# Mutating an antibody Fv against a DUF4115 domain-containing protein

The target is a DUF4115 domain-containing protein from Burkholderiaceae: RAGVSAAAPAQPASVAVAAGQSMVELKVKQDSWFSVRDKSGKELFSGLVRGGEAKQVAGDGPFKVTIGNKAGLDTVAFDGKPVDPAKYSAARGNVARFTLP

The starting Fv, with heavy (HC) and light (LC) chains each numbered sequentially: VH: EVQLVESGAEVKKPGSSVKVSCKASGGTGGLRADTWVRQAPGQGLEWVGGFLINVEKANYAQKFQGRVTITADESTSTAYMELTSLTSEDTAVYYCARFVSTPYLREYPWGQGTLVTVSS VL: DIQLTQSPSSLSASVGDRVTITCQASQDVSKFLNWYQQKPGKAPNLLIYDASKLQTGVPSRFRGSGSGTDFTFTISSLQPEDIATYYCQQDNLKTSTFGQGTRLEIK

Computed backbone of the complex, before any changes:
């Protein structure tokens, strides 16, 4: 449901997703910066993700996503499904900005 | 490796502004961010703000919000910090530092510091 | 802004002693906690990043641990050249803050 947080606390390997919400996951092979905004423009997360790690963010889609070191990107997943690289590969330079779904 | 050289010492009057530069040699690609830290005589380190180069985003400590502007010029590999409405409490050494992370390098070099003295 | 509180503010120790400094954050900072050494008239020198990872070229007697809000920095066997002020720093490339510093002297 829009605006409703998951009841369970976030864990290192996963984030609880409330009914009606979606989840975006970023895995990186190099240090990168990750930012996710929800449908209202509210920042759900922004920060550093270390190479070899992943970050999951849950909220009300659609999401606006920024990846600050695109060269360090391993995978992006939306609701557990890999995102088509065409969503982010067309941007020039080392920053990707796109929406999900 | 990556080296940072800051602009020279400055003496300023209260109410004026100062702009310190920080030129980096090397360290392109990957994730990069500039950090500005000051240290008043005999005091500890105080974060002023930073600039995440990749997404061109500045963030400032609450104390300096509204008085500081931090930028970077990628073409000259130079960072800038401008502080306005100076008072004697702004007298300090101002350091720049640059975080650089690539597959081959993780460094956080610091500049030599720029003394800014604010006196009437 | 996040606050970092170091303990102690100062200490004296003998060469060969084990030295322990703590840093407590006002909010969860995950592992994004660095430790610096600063000698008079010099810029700070990074020793430990990500709470526990040793920066290249730093002697292995320096160690860090912790996550969340409670962090510890240890020198396993104090050397004369370790006289300095030590700072913890939270830095996630979004915001940053420093602890008040710990002055370390040889007695």
């Amino acid at each position: 449901r829009a605006g409703v947080s998951a009841a369970a606390p976030a864990q290192p390997a996963s984030v609880a997703v409330a009914a009606g919400q979606s989840m975006v996951e970023l895995k990186v092979k190099q240090d990168s910066w990750f930012s996710v905004r929800d449908k209202s423009g509210k920042e759900l997360f922004s920060g550093l993700v270390r190479g070899g790690e992943a970050k999951q963010v849950a909220g009300d889609g659609p999401f606006k996503v920024t990846i600050g070191n695109k060269a360090g990107l391993d995978t992006v997943a939306f609701d557990g499904k890999p995102v088509d690289p065409a969503k982010y590969s067309a941007a020039r330079g080392n920053v990707a900005r796109f929406t999900l779904p | 490796e990556v080296q940072l050289v800051e602009s020279g010492a400055e003496v300023k009057k209260p109410g004026s502004s100062v702009k310190v530069s920080c030129k980096a040699s090397g360290g392109t690609g990957g994730l990069r961010a500039d950090t500005w830290v000051r240290q008043a005589p005999g005091q500890g380190l105080e974060w002023v703000g930073g600039f995440l180069i990749n997404v061109e985003k500045a963030n400032y400590a609450q104390k300096f919000q509204g008085r500081v502007t931090i930028t970077a010029d990628e073409s000259t590999s130079t960072a800038y910090m401008e502080l306005t409405s100076l008072t004697s409490e702004d007298t300090a050494v101002y350091y720049c530092a640059r975080f650089v992370s690539t597959p081959y390098l993780r460094e956080y070099p610091w500049g030599q510091g720029t003394l800014v003295t604010v006196s009437s | 802004d996040i606050q970092l509180t170091q303990s102690p503010s100062s200490l004296s120790a003998s060469v060969g002693d084990r030295v322990t400094i703590t840093c407590q954050a006002s909010q969860d900072v995950s592992k994004f906690l660095n430790w610096y050494q600063q000698k008079p008239g010099k810029a700070p020198n990074l020793l430990i990043y990500d709470a526990s990872k040793l920066q290249t070229g730093v002697p292995s007697r320096f160690r860090g641990s912790g996550s969340g809000t409670d962090f510890t920095f240890t020198i396993s066997s104090l050397q004369p050249e370790d006289i300095a002020t030590y700072y913890c720093q939270q830095d996630n490339l979004k915001t940053s803050t420093f602890g008040q510093g710990t002055r370390l002297e040889i007695k």

However reasonable they seem, all structures and binding effects described here are computed, not measured.

## HC G30D

HC G30, in CDR-H1, lightly brushes target N69 and N94. Aspartate here is strongly disfavored by the calculation, and the starting design remains the current lead. The mutant cannot be placed reliably on the target. Possibly the loop needs glycine's backbone freedom, or has no room for a charged side chain.

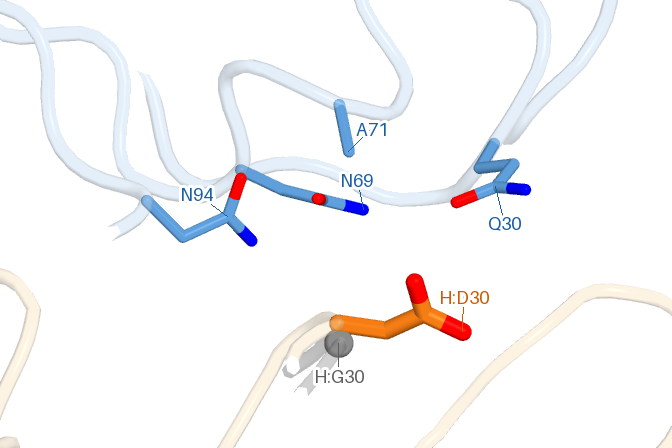
HC G30D near target Q30, N69, A71 and N94, with the old residue in gray, the new in orange and the target's in blue. In every panel, a dashed line is a polar contact in that particular model; the text follows the consensus of the predictions, so the two can differ.

## HC S101Y and LC N92F

HC S101, in CDR-H3, rests against target D31 and hydrogen-bonds to it, while LC N92, in CDR-L3, grazes target L48. With aromatic rings at both positions, predicted affinity decreases sharply, and neither is kept. No dependable complex emerges. Either ring could crowd a site suited to a smaller polar residue.

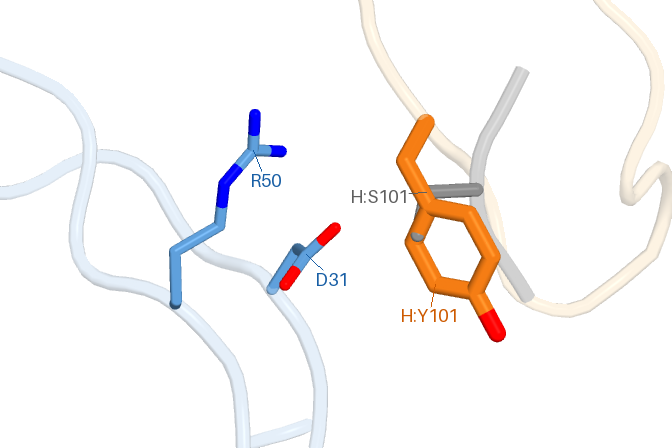
HC S101Y overlaid on the earlier complex, beside target D31 and R50.

## HC S101T and LC D50Q

Threonine adds a methyl group to HC S101, the partner of target D31. Glutamine neutralizes LC D50 in CDR-L2, which lies against target R50 in a salt bridge. The design underperforms badly in silico and is dropped. Its binding geometry is unresolved. Loss of the ion pair is a plausible cause, but threonine's branching may also matter.

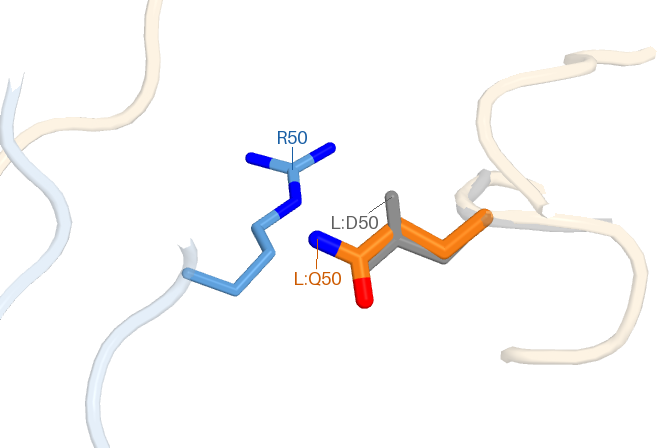
LC D50Q overlaid on the earlier complex, beside target R50.

## LC N92F

This design changes only LC N92, with its marginal contact to target L48. It is predicted to bind far more weakly and is discarded. The phenylalanine is thus enough to account for its earlier result with HC S101Y, leaving that tyrosine's effect unknown. There is no trustworthy model of the complex, and so faint an original contact does not explain the loss.

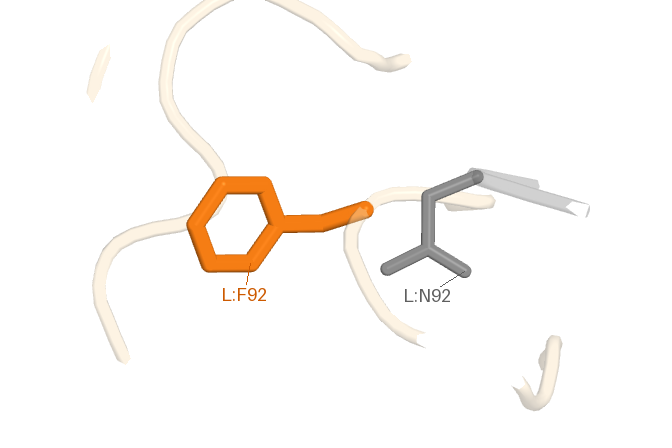
LC N92F overlaid on the earlier complex, with no target residue near enough to show.

## HC R106T and LC K31R

HC R106, in CDR-H3, forms a salt bridge with target D31 but also sits near the like charge of target R50. LC K31, in CDR-L1, pairs with target E53. The two mutations together are predicted to be severely damaging, so the current lead stands. The Fv finds no clear orientation. Since LC K31R preserves charge, suspicion falls on the removal of HC R106, though this design cannot separate the two.

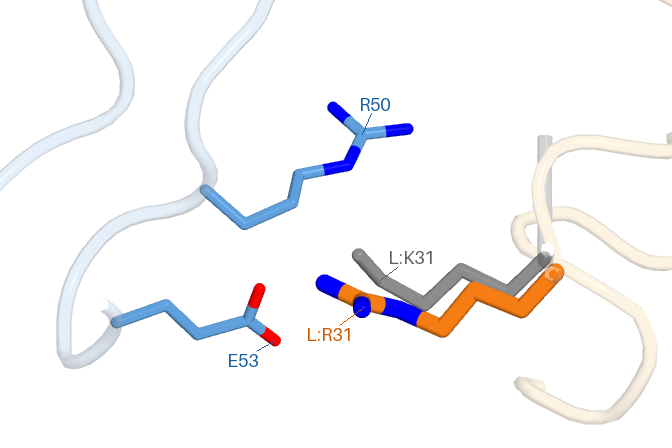
LC K31R overlaid on the earlier complex, beside target R50 and E53.

## LC F32L and LC D50Y

LC F32, in CDR-L1, leans on target L48, and LC D50 pairs with target R50. The leucine and tyrosine combination is heavily disfavored by the calculation and set aside. Its contacts cannot be assigned. As in the design containing LC D50Q, target R50 loses a counter-charge, and the smaller side chain at LC 32 may add to the cost.

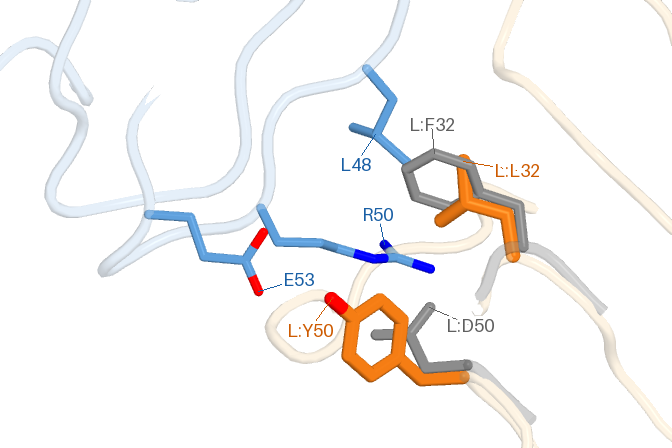
LC D50Y and LC F32L overlaid on the earlier complex, with target L48, R50 and E53.

## HC L52G

HC L52, in CDR-H2, sits against target W33, and glycine removes its side chain altogether. Predicted affinity decreases steeply, so leucine stays. Although no reliable structure results, the likely cost is lost hydrophobic contact with the indole ring, perhaps compounded by a looser loop.

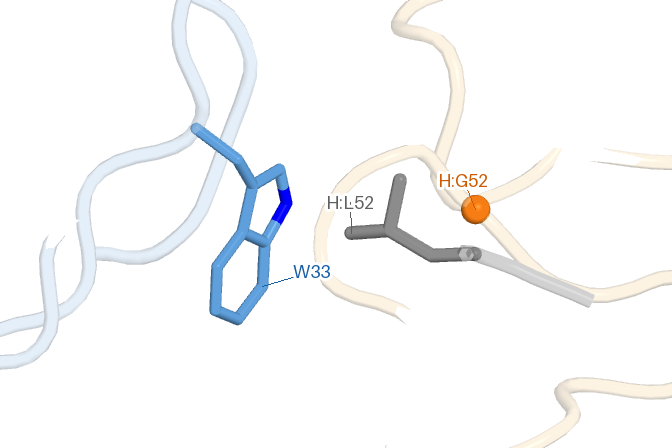
HC L52G overlaid on the earlier complex, beside target W33.

## HC F99Y and LC F32M

HC F99, in CDR-H3, just reaches target D31 and R50, while LC F32 contacts target L48. The pair of mutations is predicted to be tolerated, about level with the current lead, and is not adopted.

With its added hydroxyl, HC Y99 hydrogen-bonds to target D31 and R50. LC M32 maintains contact with target L48, and LC N92 gains a backbone-to-backbone hydrogen bond with that residue. However, the salt bridge from LC K31 to target E53 disappears. Gains and losses may cancel, especially as polar groups must shed water to form new bonds.

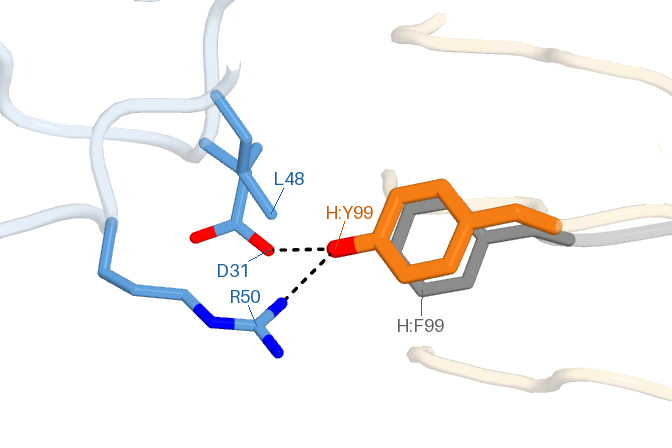
HC F99Y with target D31, L48 and R50.

## HC R106N

Asparagine removes the charge of HC R106, which attracts target D31 and may repel target R50. The design underperforms by a wide margin in silico and goes no further. It yields no convincing complex, but the single mutation isolates the arginine's importance. Its reach and salt bridge apparently outweigh any repulsion.

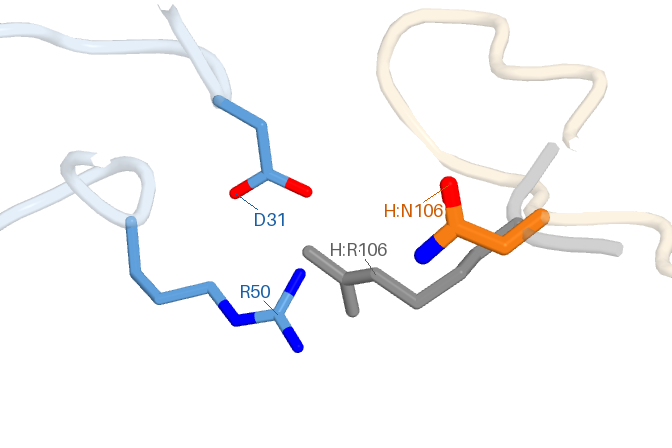
HC R106N overlaid on the earlier complex, beside target D31 and R50.

## HC L52W

Here HC L52, which contacts target W33, becomes a much larger aromatic residue. The mutant is predicted to bind more weakly, and leucine is again retained. The tryptophan still meets target W33, but LC F32 loses its contact with target L48. The added bulk may shift the Fv. Taken with the glycine result, this suggests a site suited to a medium-sized hydrophobic group.

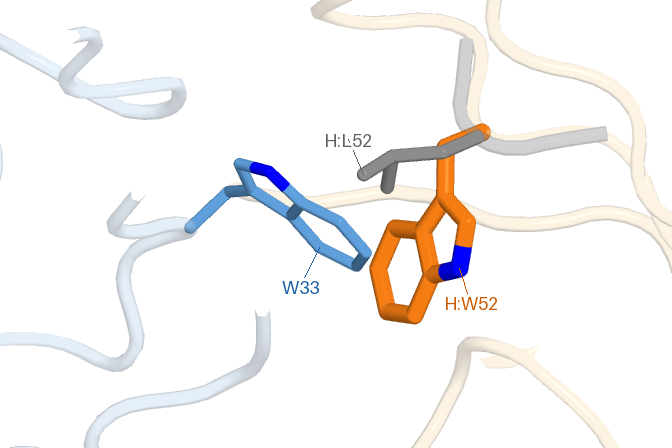
HC L52W with target W33.

## HC L31R and HC F99L

HC L31, in CDR-H1, nestles against target D31, S32 and N69, whereas HC F99 only skims target D31 and R50. Introducing arginine and leucine, respectively, is predicted to be highly damaging, and both are left behind. The binding mode is uncertain. Arginine may fit poorly despite the nearby acid, or losing the phenyl ring may unsettle CDR-H3.

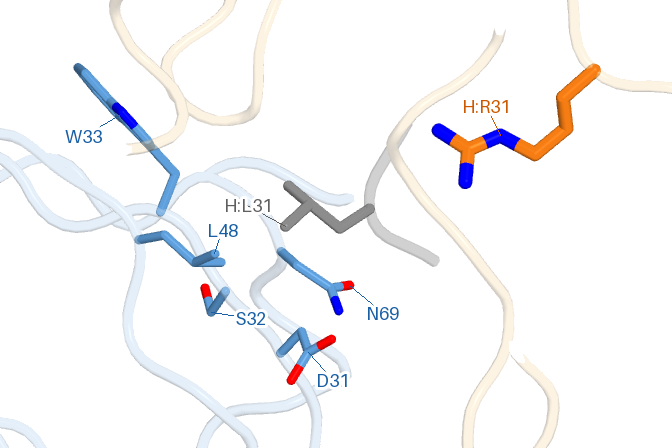
HC L31R overlaid on the earlier complex, among target D31, S32, W33, L48 and N69.

## HC S101H and LC K94Y

HC S101 hydrogen-bonds to target D31. LC K94, in CDR-L3, makes a salt bridge with target E43 and a hydrogen bond with target S46. This design is disfavored by the calculation, leaving the current lead unchanged.

HC H101 preserves both the packing and the hydrogen bond at target D31. LC Y94 gives up the lysine's polar contacts to lie against target W33, and LC F32 gains contact with target R50. The new packing may not repay the lost polar interactions, although the histidine could share the blame.

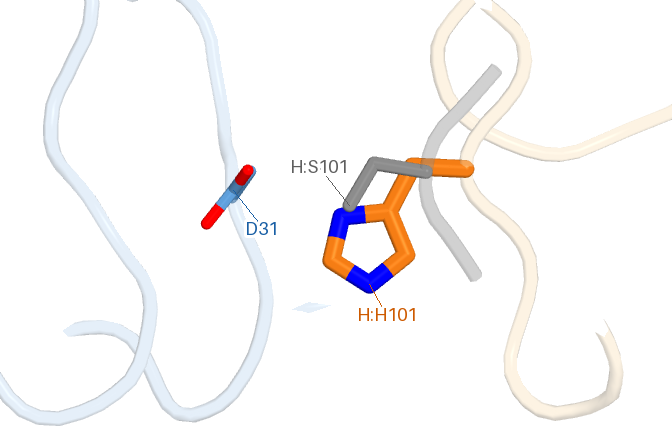
HC S101H with target D31.

## HC K57L

HC K57, in CDR-H2, has no persistent contact with the target. With leucine in its place, predicted affinity increases, and this design becomes the current lead. The new side chain makes only glancing contact with target W33, which hardly explains the gain alone. It may extend the nonpolar patch formed by HC L52 and HC V55, or help by removing a charge beside that patch.

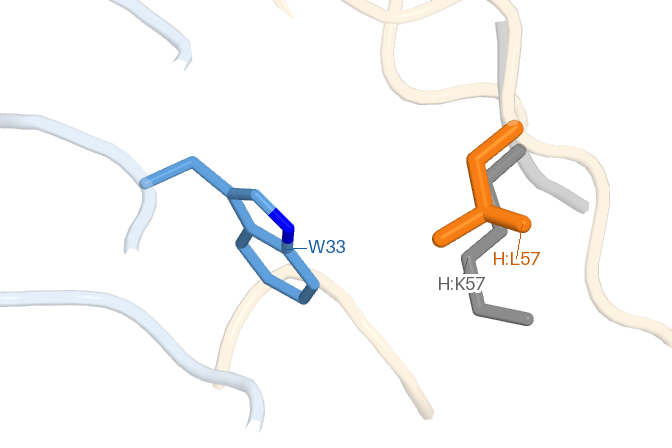
HC K57L with target W33.

## HC R106L and LC D28H

With HC K57L in place, leucine replaces HC R106, the salt-bridge partner of target D31. Histidine replaces LC D28, a CDR-L1 residue with no lasting target contact. The design is predicted to bind much more weakly than the current lead, and neither new mutation is kept. Its interface cannot be modelled with confidence. The result fits the earlier losses on replacing this arginine, though LC D28H is not tested alone.

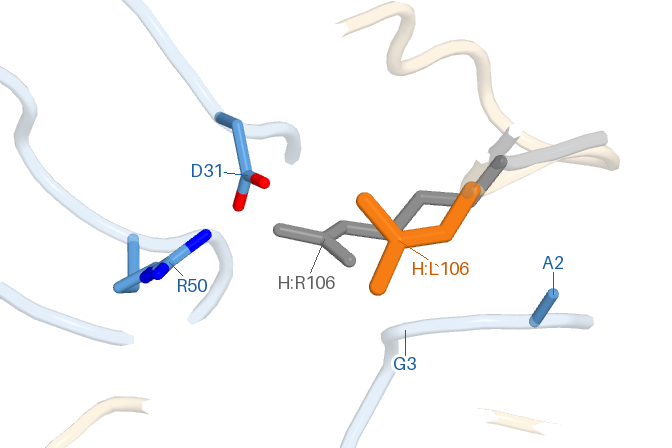
HC R106L with target A2, G3, D31 and R50.

## HC P103A and LC F32W

HC P103, in CDR-H3, contacts target Q30, and in the current lead LC F32 lies against both target L48 and R50. The double mutant outperforms that lead in silico, and both mutations are carried forward.

HC A103 and LC W32 keep the same partners, so no new contact explains the gain. The broader indole may cover the target's leucine and arginine more fully, or alanine may let CDR-H3 relax. Neither mutation can be credited separately.

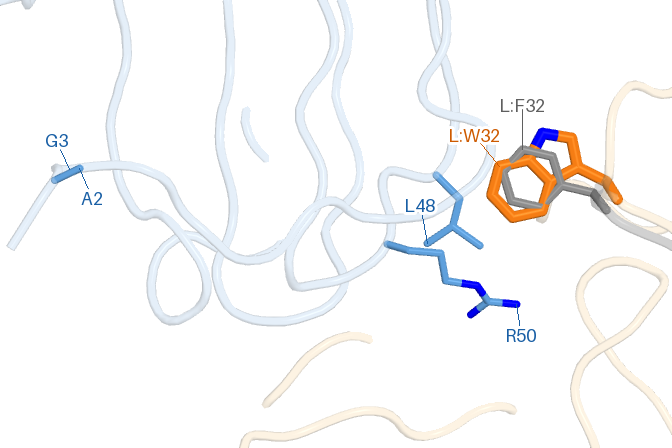
LC F32W with target A2, G3, L48 and R50.

## The resulting design: HC K57L, HC P103A and LC F32W

The best design overall combines these three mutations and is predicted to bind far more tightly than the starting Fv: VH: EVQLVESGAEVKKPGSSVKVSCKASGGTGGLRADTWVRQAPGQGLEWVGGFLINVELANYAQKFQGRVTITADESTSTAYMELTSLTSEDTAVYYCARFVSTAYLREYPWGQGTLVTVSS VL: DIQLTQSPSSLSASVGDRVTITCQASQDVSKWLNWYQQKPGKAPNLLIYDASKLQTGVPSRFRGSGSGTDFTFTISSLQPEDIATYYCQQDNLKTSTFGQGTRLEIK

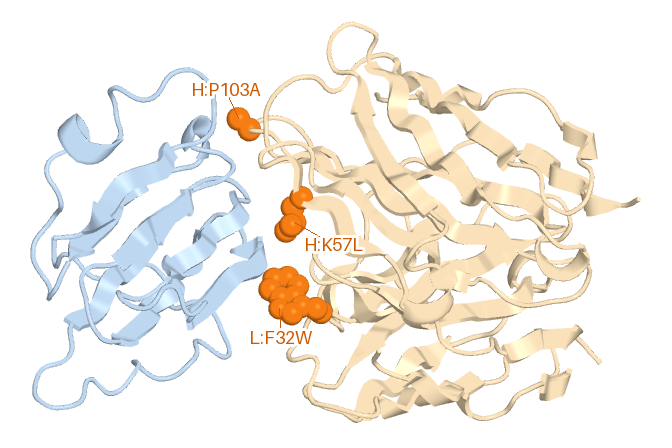
The whole final complex, with the target in pale blue, the binder in pale orange and the mutated side chains as orange spheres.

## What this target wants from a binder

The predictions favor aliphatic side chains around target W33, supplied in the confidently modelled final complex by HC L52, V55 and L57. Size matters at HC 52, where leucine is preferred to both glycine and tryptophan. A second nonpolar site, target L48, is covered by LC L93 and LC W32.

They also favor complementary charges. HC R106 pairs with target D31, supported by a hydrogen bond from the small HC S101. LC D50 pairs with target R50, which also contacts the rings of LC W32 and Y49, and LC K31 pairs with target E53. LC K94 hydrogen-bonds to target S46, although its initial salt bridge to target E43 is absent from the final model.

Elsewhere, the favored residues are modest in size. HC G30 hydrogen-bonds through its backbone to target N94, HC L31 fits against target D31, S32 and N69, HC N54 bonds to the backbone of target G68, and HC A103 meets target Q30.

The calculations argue most clearly against replacing HC R106 or HC L52, and against aspartate at HC 30 or phenylalanine at LC 92. Removing the charge of LC D50 or LC K94, or adding one at HC 31, also looks unfavorable, though that evidence comes only from paired mutations. Overall, the predictions favor keeping the charge network intact while adjusting the nonpolar surface around it.